User: The target is the B12-binding domain of human methionine synthase.

Target sequence: QGTIVLATVKGDVHDIGKNIVGVVLGCNNFRVIDLGVMTPCDKILKAALDHKADIIGLSGLITPSLDEMIFVAKEMERLAIRIPLLIGGATTSKTHTAVKIAPRYSAPVIHVLDASKSVVVCSQLLDENLKDEYFE

Starting minibinder sequence: QPYSLRKFSEEEQRLIYEYAPQILDILRHGNLSPERKRRLIDGFRRTAGGYAEDAIREMEELL

The predicted pose of the binder on its target:
């Protein structure tokens, strides 16, 4: 099992998808640290480092949240943080993730809309992190 | 106040009703203990804010 930090990004208060994904992950043996809503980047990253998070999940429902997700990814890259990112929320898309976020961050960035798929994705990311750490 | 009804926008309501069948699918086809099924249902209920009560009753039948 692994530790996952979840947050709705700065400026956003919509948490339905985050809460449901968090419950599903918690029921499948992940340790979930839910930071709530309107969470600024520095708080997200501090919590991730303090809790030794294996995965960070970002959510948001409004258009400015897309820009904040990009900012978070760019700050992680600048700070040489290599924790995989999950991107969710009704306003996100695979295209937004692939075009706007993933090029700015050198660790995995995965778009997840489906609560059941979040378990598979998180399990896969955790396995890849362990393999990379072990064989490098 | 764990289950207070709150006013959800139309988009928020749509999301609740979109997630409900995903939770039902997990309950039907996942390998969860009864304790974990209870946690999942309770967590969904807390998030749903009073919406989707028919779906929640169906979820409880899967315990």
């Amino acid at each position: 099992q692994g530790t996952i930090v979840l947050a709705t990004v700065k400026g956003d208060v919509h948490d339905i998808g985050k809460n449901i994904v968090g419950v599903v992950l918690g029921c499948n043996n992940f340790r979930v640290i839910d930071l709530g809503v309107m969470t600024p980047c520095d708080k997200i990253l501090k919590a991730a480092l303090d809790h030794k998070a294996d995965i960070i999940g970002l959510s948001g429902l409004i258009t400015p949240s897309l820009d904040e997700m990009i900012f978070v990814a760019k700050e992680m890259e600048r700070l040489a943080i290599r924790i995989p990112l999950l991107i969710g929320g009704a306003t996100t898309s695979k295209t937004h993730t692939a075009v706007k976020i993933a090029p700015r961050y050198s660790a995995p960035v995965i778009h997840v809309l489906d609560a059941s798929k979040s378990v598979v994705v998180c399990s896969q990311l955790l396995d890849e992190n362990l393999k990379d750490e072990y064989f490098e | 106040q764990p289950y207070s009804l709150r006013k959800f926008s139309e988009e928020e309501q749509r999301l609740i009703y979109e997630y409900a069948p995903q939770i039902l699918d997990i309950l039907r086809h996942g390998n969860l203990s009864p304790e974990r099924k209870r946690r999942l249902i309770d967590g969904f209920r807390r998030t749903a804010g009073g919406y989707a009560e028919d779906a929640i009753r169906e979820m409880e039948e899967l315990l």

All structures and binding outcomes here are computed, and none has been measured.

Should Q22L with R39G go into the affinity-maturation round?

Reply: No; the pair is predicted to undermine binding severely. In the starting binder, Gln22 on helix 1 rests against target Asp114 and hydrogen-bonds to the Ala115 backbone, while Arg39 on helix 2 only grazes target Val23 and Cys27. The mutant has no reliable placement on the target. Leucine's side chain cannot hydrogen-bond and glycine can loosen a helix, so either could be responsible.

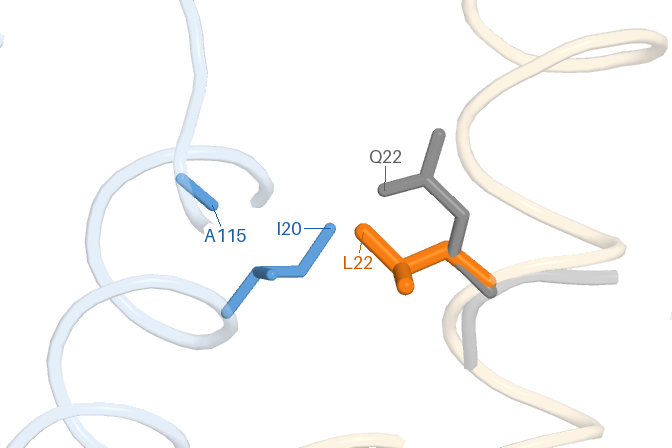
Q22L near target Ile20 and Ala115, with the old binder overlaid on the new pose, the old side chain gray, the new one orange and target residues blue. Throughout, dashed lines are the polar contacts of just the one model drawn; some don't hold up in repeat predictions, and the text doesn't count them.

User: Does the R36Q variant bind less well than the incumbent, the starting design?

Reply: Yes, it is predicted to bind less well. Arg36 on helix 2 hydrogen-bonds to target Asn29 and the Cys27 backbone. Glutamine may be too short to do the same, though its pose is too uncertain to tell.

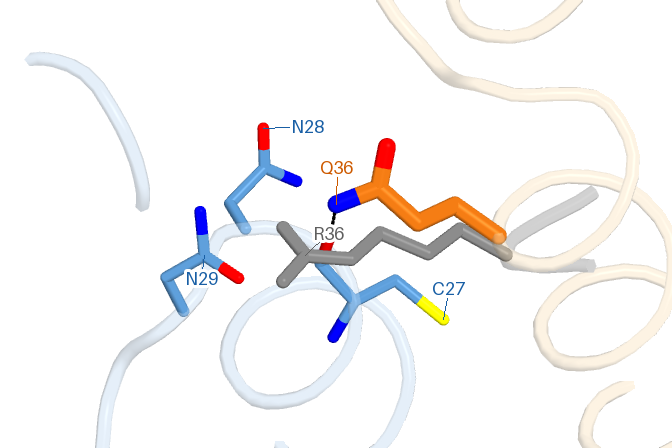
R36Q beside target Cys27, Asn28 and Asn29.

User: How do L15I and F44W affect the thermodynamic favorability of binding?

Reply: Predicted favorability goes down. Leu15 on helix 1 touches target Ala90, and Phe44 on helix 2 meets target Ile20. No dependable complex emerges for the mutant. Isoleucine's branching or tryptophan's bulk might spoil the fit, but their effects cannot be separated.

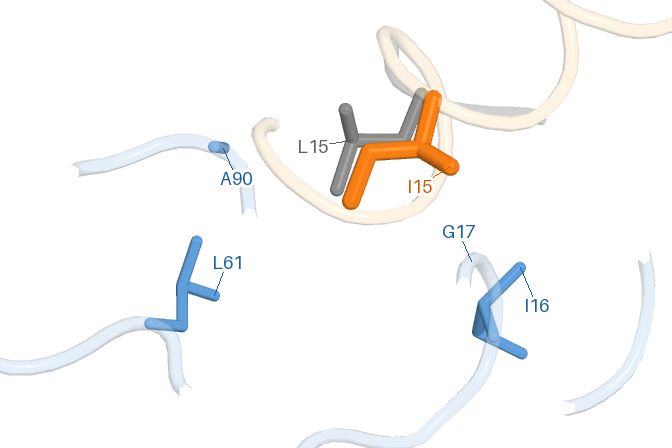
L15I with target Ile16, Gly17, Leu61 and Ala90.

User: Should I16Y and R36Y go forward?

Reply: No; together they weaken predicted binding. The binder's Ile16, on helix 1, lies against the target's own Ile16. Tyrosine may crowd that spot, while the other mutation again removes the hydrogen-bonding Arg36. How this design docks is unresolved.

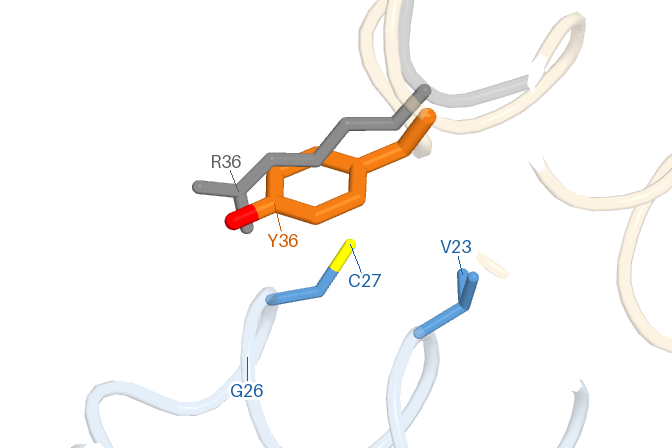
R36Y near target Val23, Gly26 and Cys27, with the old binder overlaid on the new pose.

User: Does the design with S4P and T47I bind less well than the incumbent?

Reply: No, it is predicted to bind better, and it becomes the incumbent. On helix 2, Thr47 touches target Ile16, Asn19 and Ile20; Ile47 keeps the latter two and trades Ile16 for Val23. Replacing a hydroxyl with hydrocarbon plausibly suits this largely nonpolar patch, even though binder Glu11, Glu12 and Leu15 let go of target Leu61, His14 and Ala90, respectively. Loop position 4 makes no lasting contact either way, but a contribution from proline cannot be excluded.

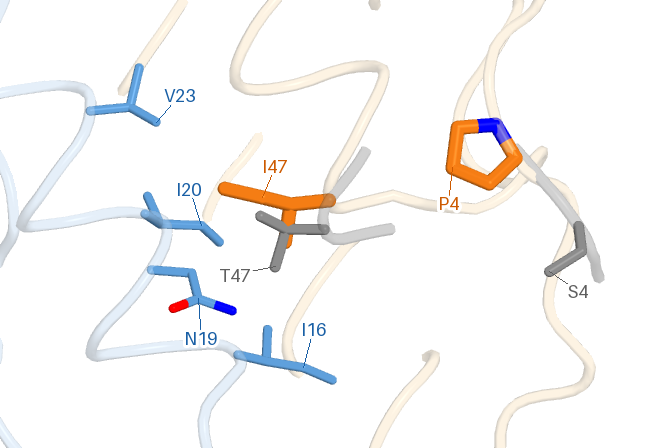
T47I and S4P, with target Ile16, Asn19, Ile20 and Val23.

User: How does K7N affect the favorability of binding?

Reply: It is essentially unaffected in the prediction, so Lys7 stays. Neither side chain engages the target from this loop. The contacts with target Leu61, His14 and Ala90 return and binder Leu40 leaves target Cys27, with no evident net benefit.

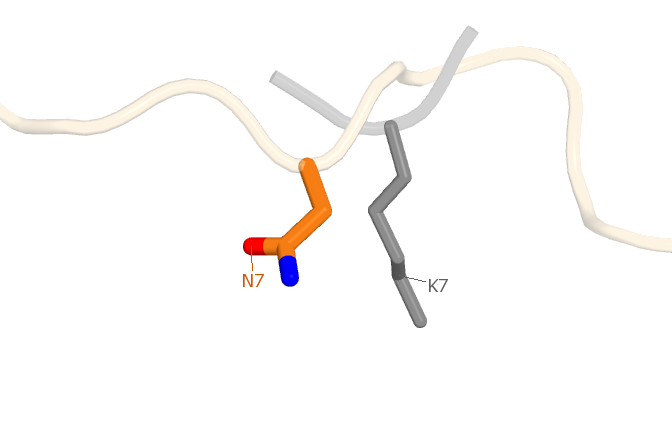
K7N, with no target residue near enough to draw.

User: Should I47L go into the maturation round?

Reply: No; it is expected to undermine binding sharply. The binder's Ile47 sits against target Asn19, Ile20 and Val23, whereas the leucine design finds no convincing pose. Threonine and isoleucine both branch next to the backbone and leucine branches farther out, so shape appears to matter as well as hydrophobicity.

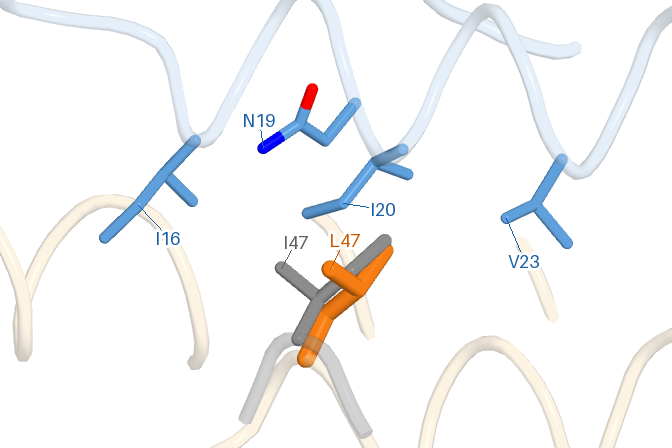
I47L beside target Ile16, Asn19, Ile20 and Val23.

User: Does the Q22W variant bind less well than the incumbent?

Reply: Yes, its modelled binding is weaker. Tryptophan spreads over target Ile20, Val24, Ala115 and Ser116 but gives up glutamine's hydrogen bond to the Ala115 backbone. Binder Ile26 also loses target Ser116, and binder Phe44 loses target Ile20. The large ring seems to gain its contacts at its neighbors' expense.

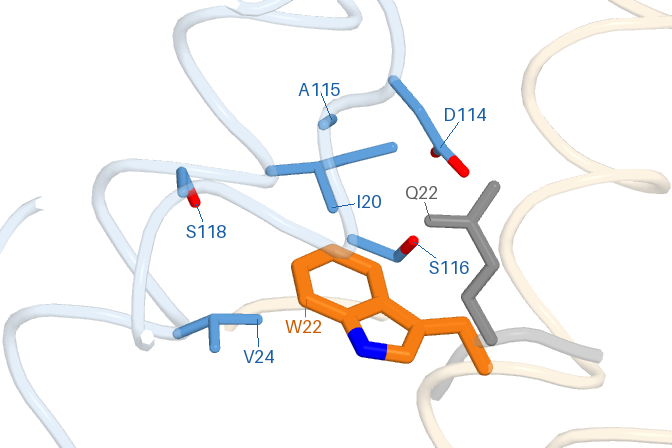
Q22W among target Ile20, Val24, Asp114, Ala115, Ser116 and Ser118.

User: What does F8Y do to the favorability of binding?

Reply: Computed favorability goes up slightly, and Tyr8 joins Pro4 and Ile47 in the incumbent. From this binder loop, either ring leans on target Ile16. The added hydroxyl finds no target partner, so the contacts leave the small gain unexplained.

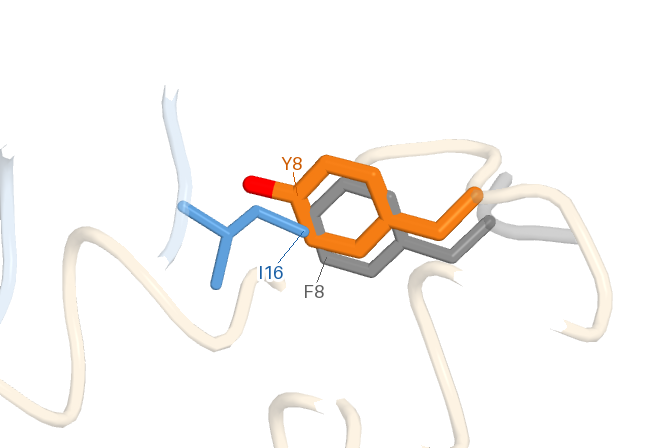
F8Y next to target Ile16.

User: Should L40I and G43V be taken forward?

Reply: No; they are predicted to undermine binding. Both sit on helix 2. Leu40 touches target Val24 and Cys27, while Ile40 keeps only Cys27. Val43 settles against target Val23, which glycine only brushes, and helix 1 regains target Leu61, His14 and Ala90. Losing Val24 or placing more beta-branched residues in a helix may outweigh those gains, but neither mutation is tested alone.

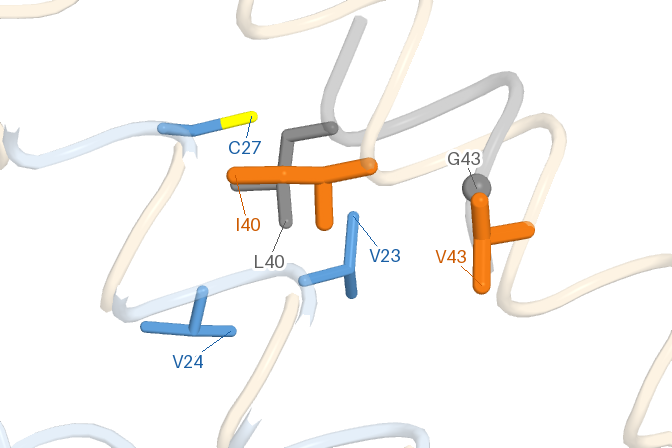
L40I and G43V with target Val23, Val24 and Cys27.

User: Does the design with D42E and A52L bind less well than the incumbent?

Reply: Yes, less well, according to the prediction. Neither position 42 on helix 2 nor position 52 in a loop holds on to the target, before or after. Elsewhere, binder Arg6 gains a salt bridge to target Asp15, and binder Tyr19 a hydrogen bond to the target's Leu113 backbone. These contacts do not account for the decline.

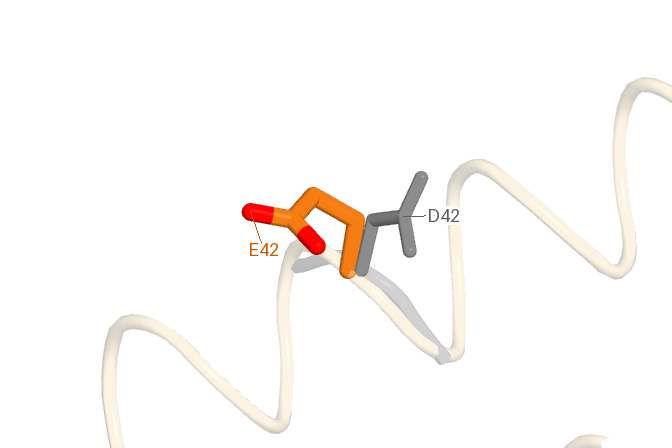
D42E, with no target residue close enough to show.

User: How is the favorability of binding affected by A52P?

Reply: It drops steeply in the prediction. Neither alanine nor proline has a stable target contact here. Binder Arg6 picks up target Asp15 and Ile16, and binder Glu12 reaches target His14, while binder Leu40 loses target Cys27. That hardly explains so large a drop; proline's rigid backbone may distort the loop.

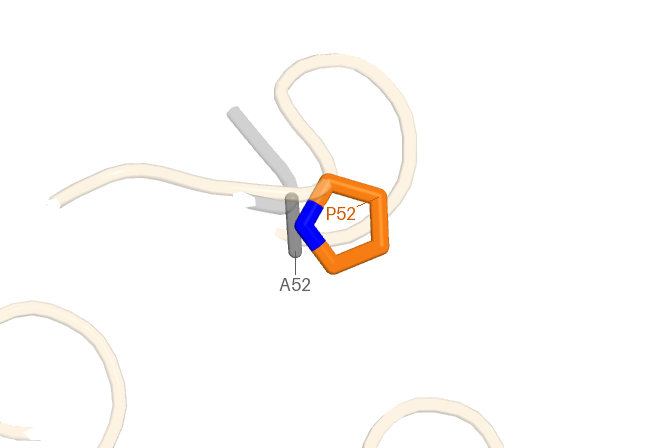
A52P, with no target residue within drawing range.

User: Should Q22Y go into the maturation round?

Reply: No; it lowers predicted affinity. Tyrosine lies against target Asp114 and Ala115 but lacks glutamine's bond to the Ala115 backbone. New helix 1 contacts with target Leu61, His14 and Ile16 do not make up the difference. As with tryptophan, that hydrogen bond seems worth more than added bulk.

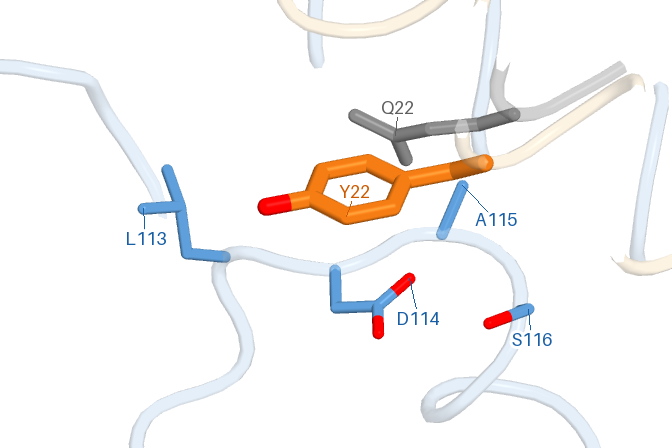
Q22Y beside target Leu113, Asp114, Ala115 and Ser116.

User: Does the L32Y variant bind less well than the incumbent?

Reply: No, it is predicted to bind far better, and it takes over as incumbent. Leu32, in a binder loop, only skims target Cys27 and Asn28, whereas tyrosine hydrogen-bonds to Asn28, plausibly anchoring this polar edge of the site. Binder Arg6 also gains a salt bridge to target Asp15, and binder Leu15 meets target Ile16. The improvement comes despite binder Arg36 losing its bond to target Asn29 and binder Glu12 approaching the like-charged Asp15.

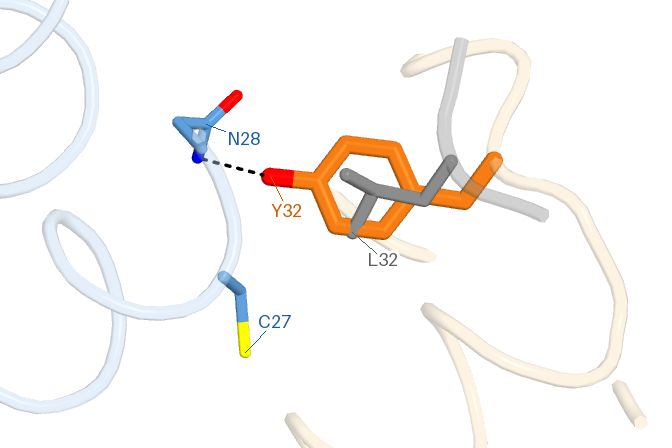
L32Y with target Cys27 and Asn28.

User: Which design is best overall?

Reply: The one carrying S4P, F8Y, L32Y and T47I, which has a confidently modelled interface and far better predicted binding than the start.

Its sequence: QPYPLRKYSEEEQRLIYEYAPQILDILRHGNYSPERKRRLIDGFRRIAGGYAEDAIREMEELL

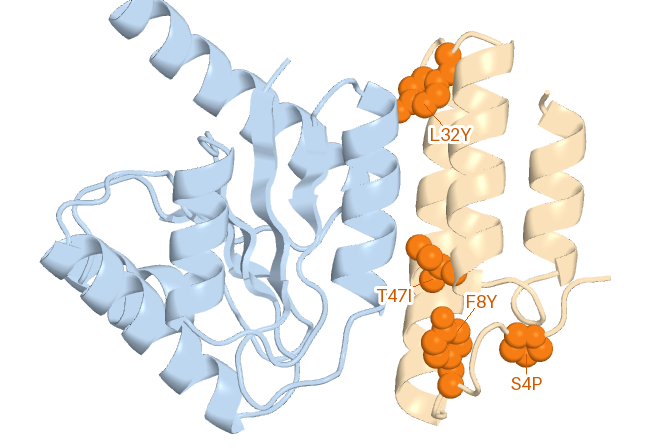
The whole final complex, with the target pale blue, the binder pale orange and side chains that differ from the start as orange spheres.

User: What does this target want from a binder?

Reply: The predictions favor nonpolar and aromatic side chains along the target helix running from Ile16 to Cys27. Binder Tyr8, Leu15 and Ile16 cover target Ile16; binder Tyr19, Phe44 and Ile47 surround target Ile20; and binder Ile26 and Leu40 meet target Val24. Position 47 appears to prefer a beta-branched hydrophobic residue.

Around that core, they favor hydrogen-bonding residues: binder Gln22 for the target's Ala115 backbone, Arg36 for its Cys27 backbone and Tyr32 for its Asn28. Binder Tyr19 and Arg39 add bonds to the target backbone at Leu113 and Gly26. The salt bridge from binder Arg6 also appears in poorer designs, so it is no guarantee of improvement.

They disfavor aromatic rings at binder position 22, glutamine at 36, leucine at 47 and proline at 52. Extra contacts alone do not reliably improve predicted binding, especially when they displace the hydrogen bond made by Gln22.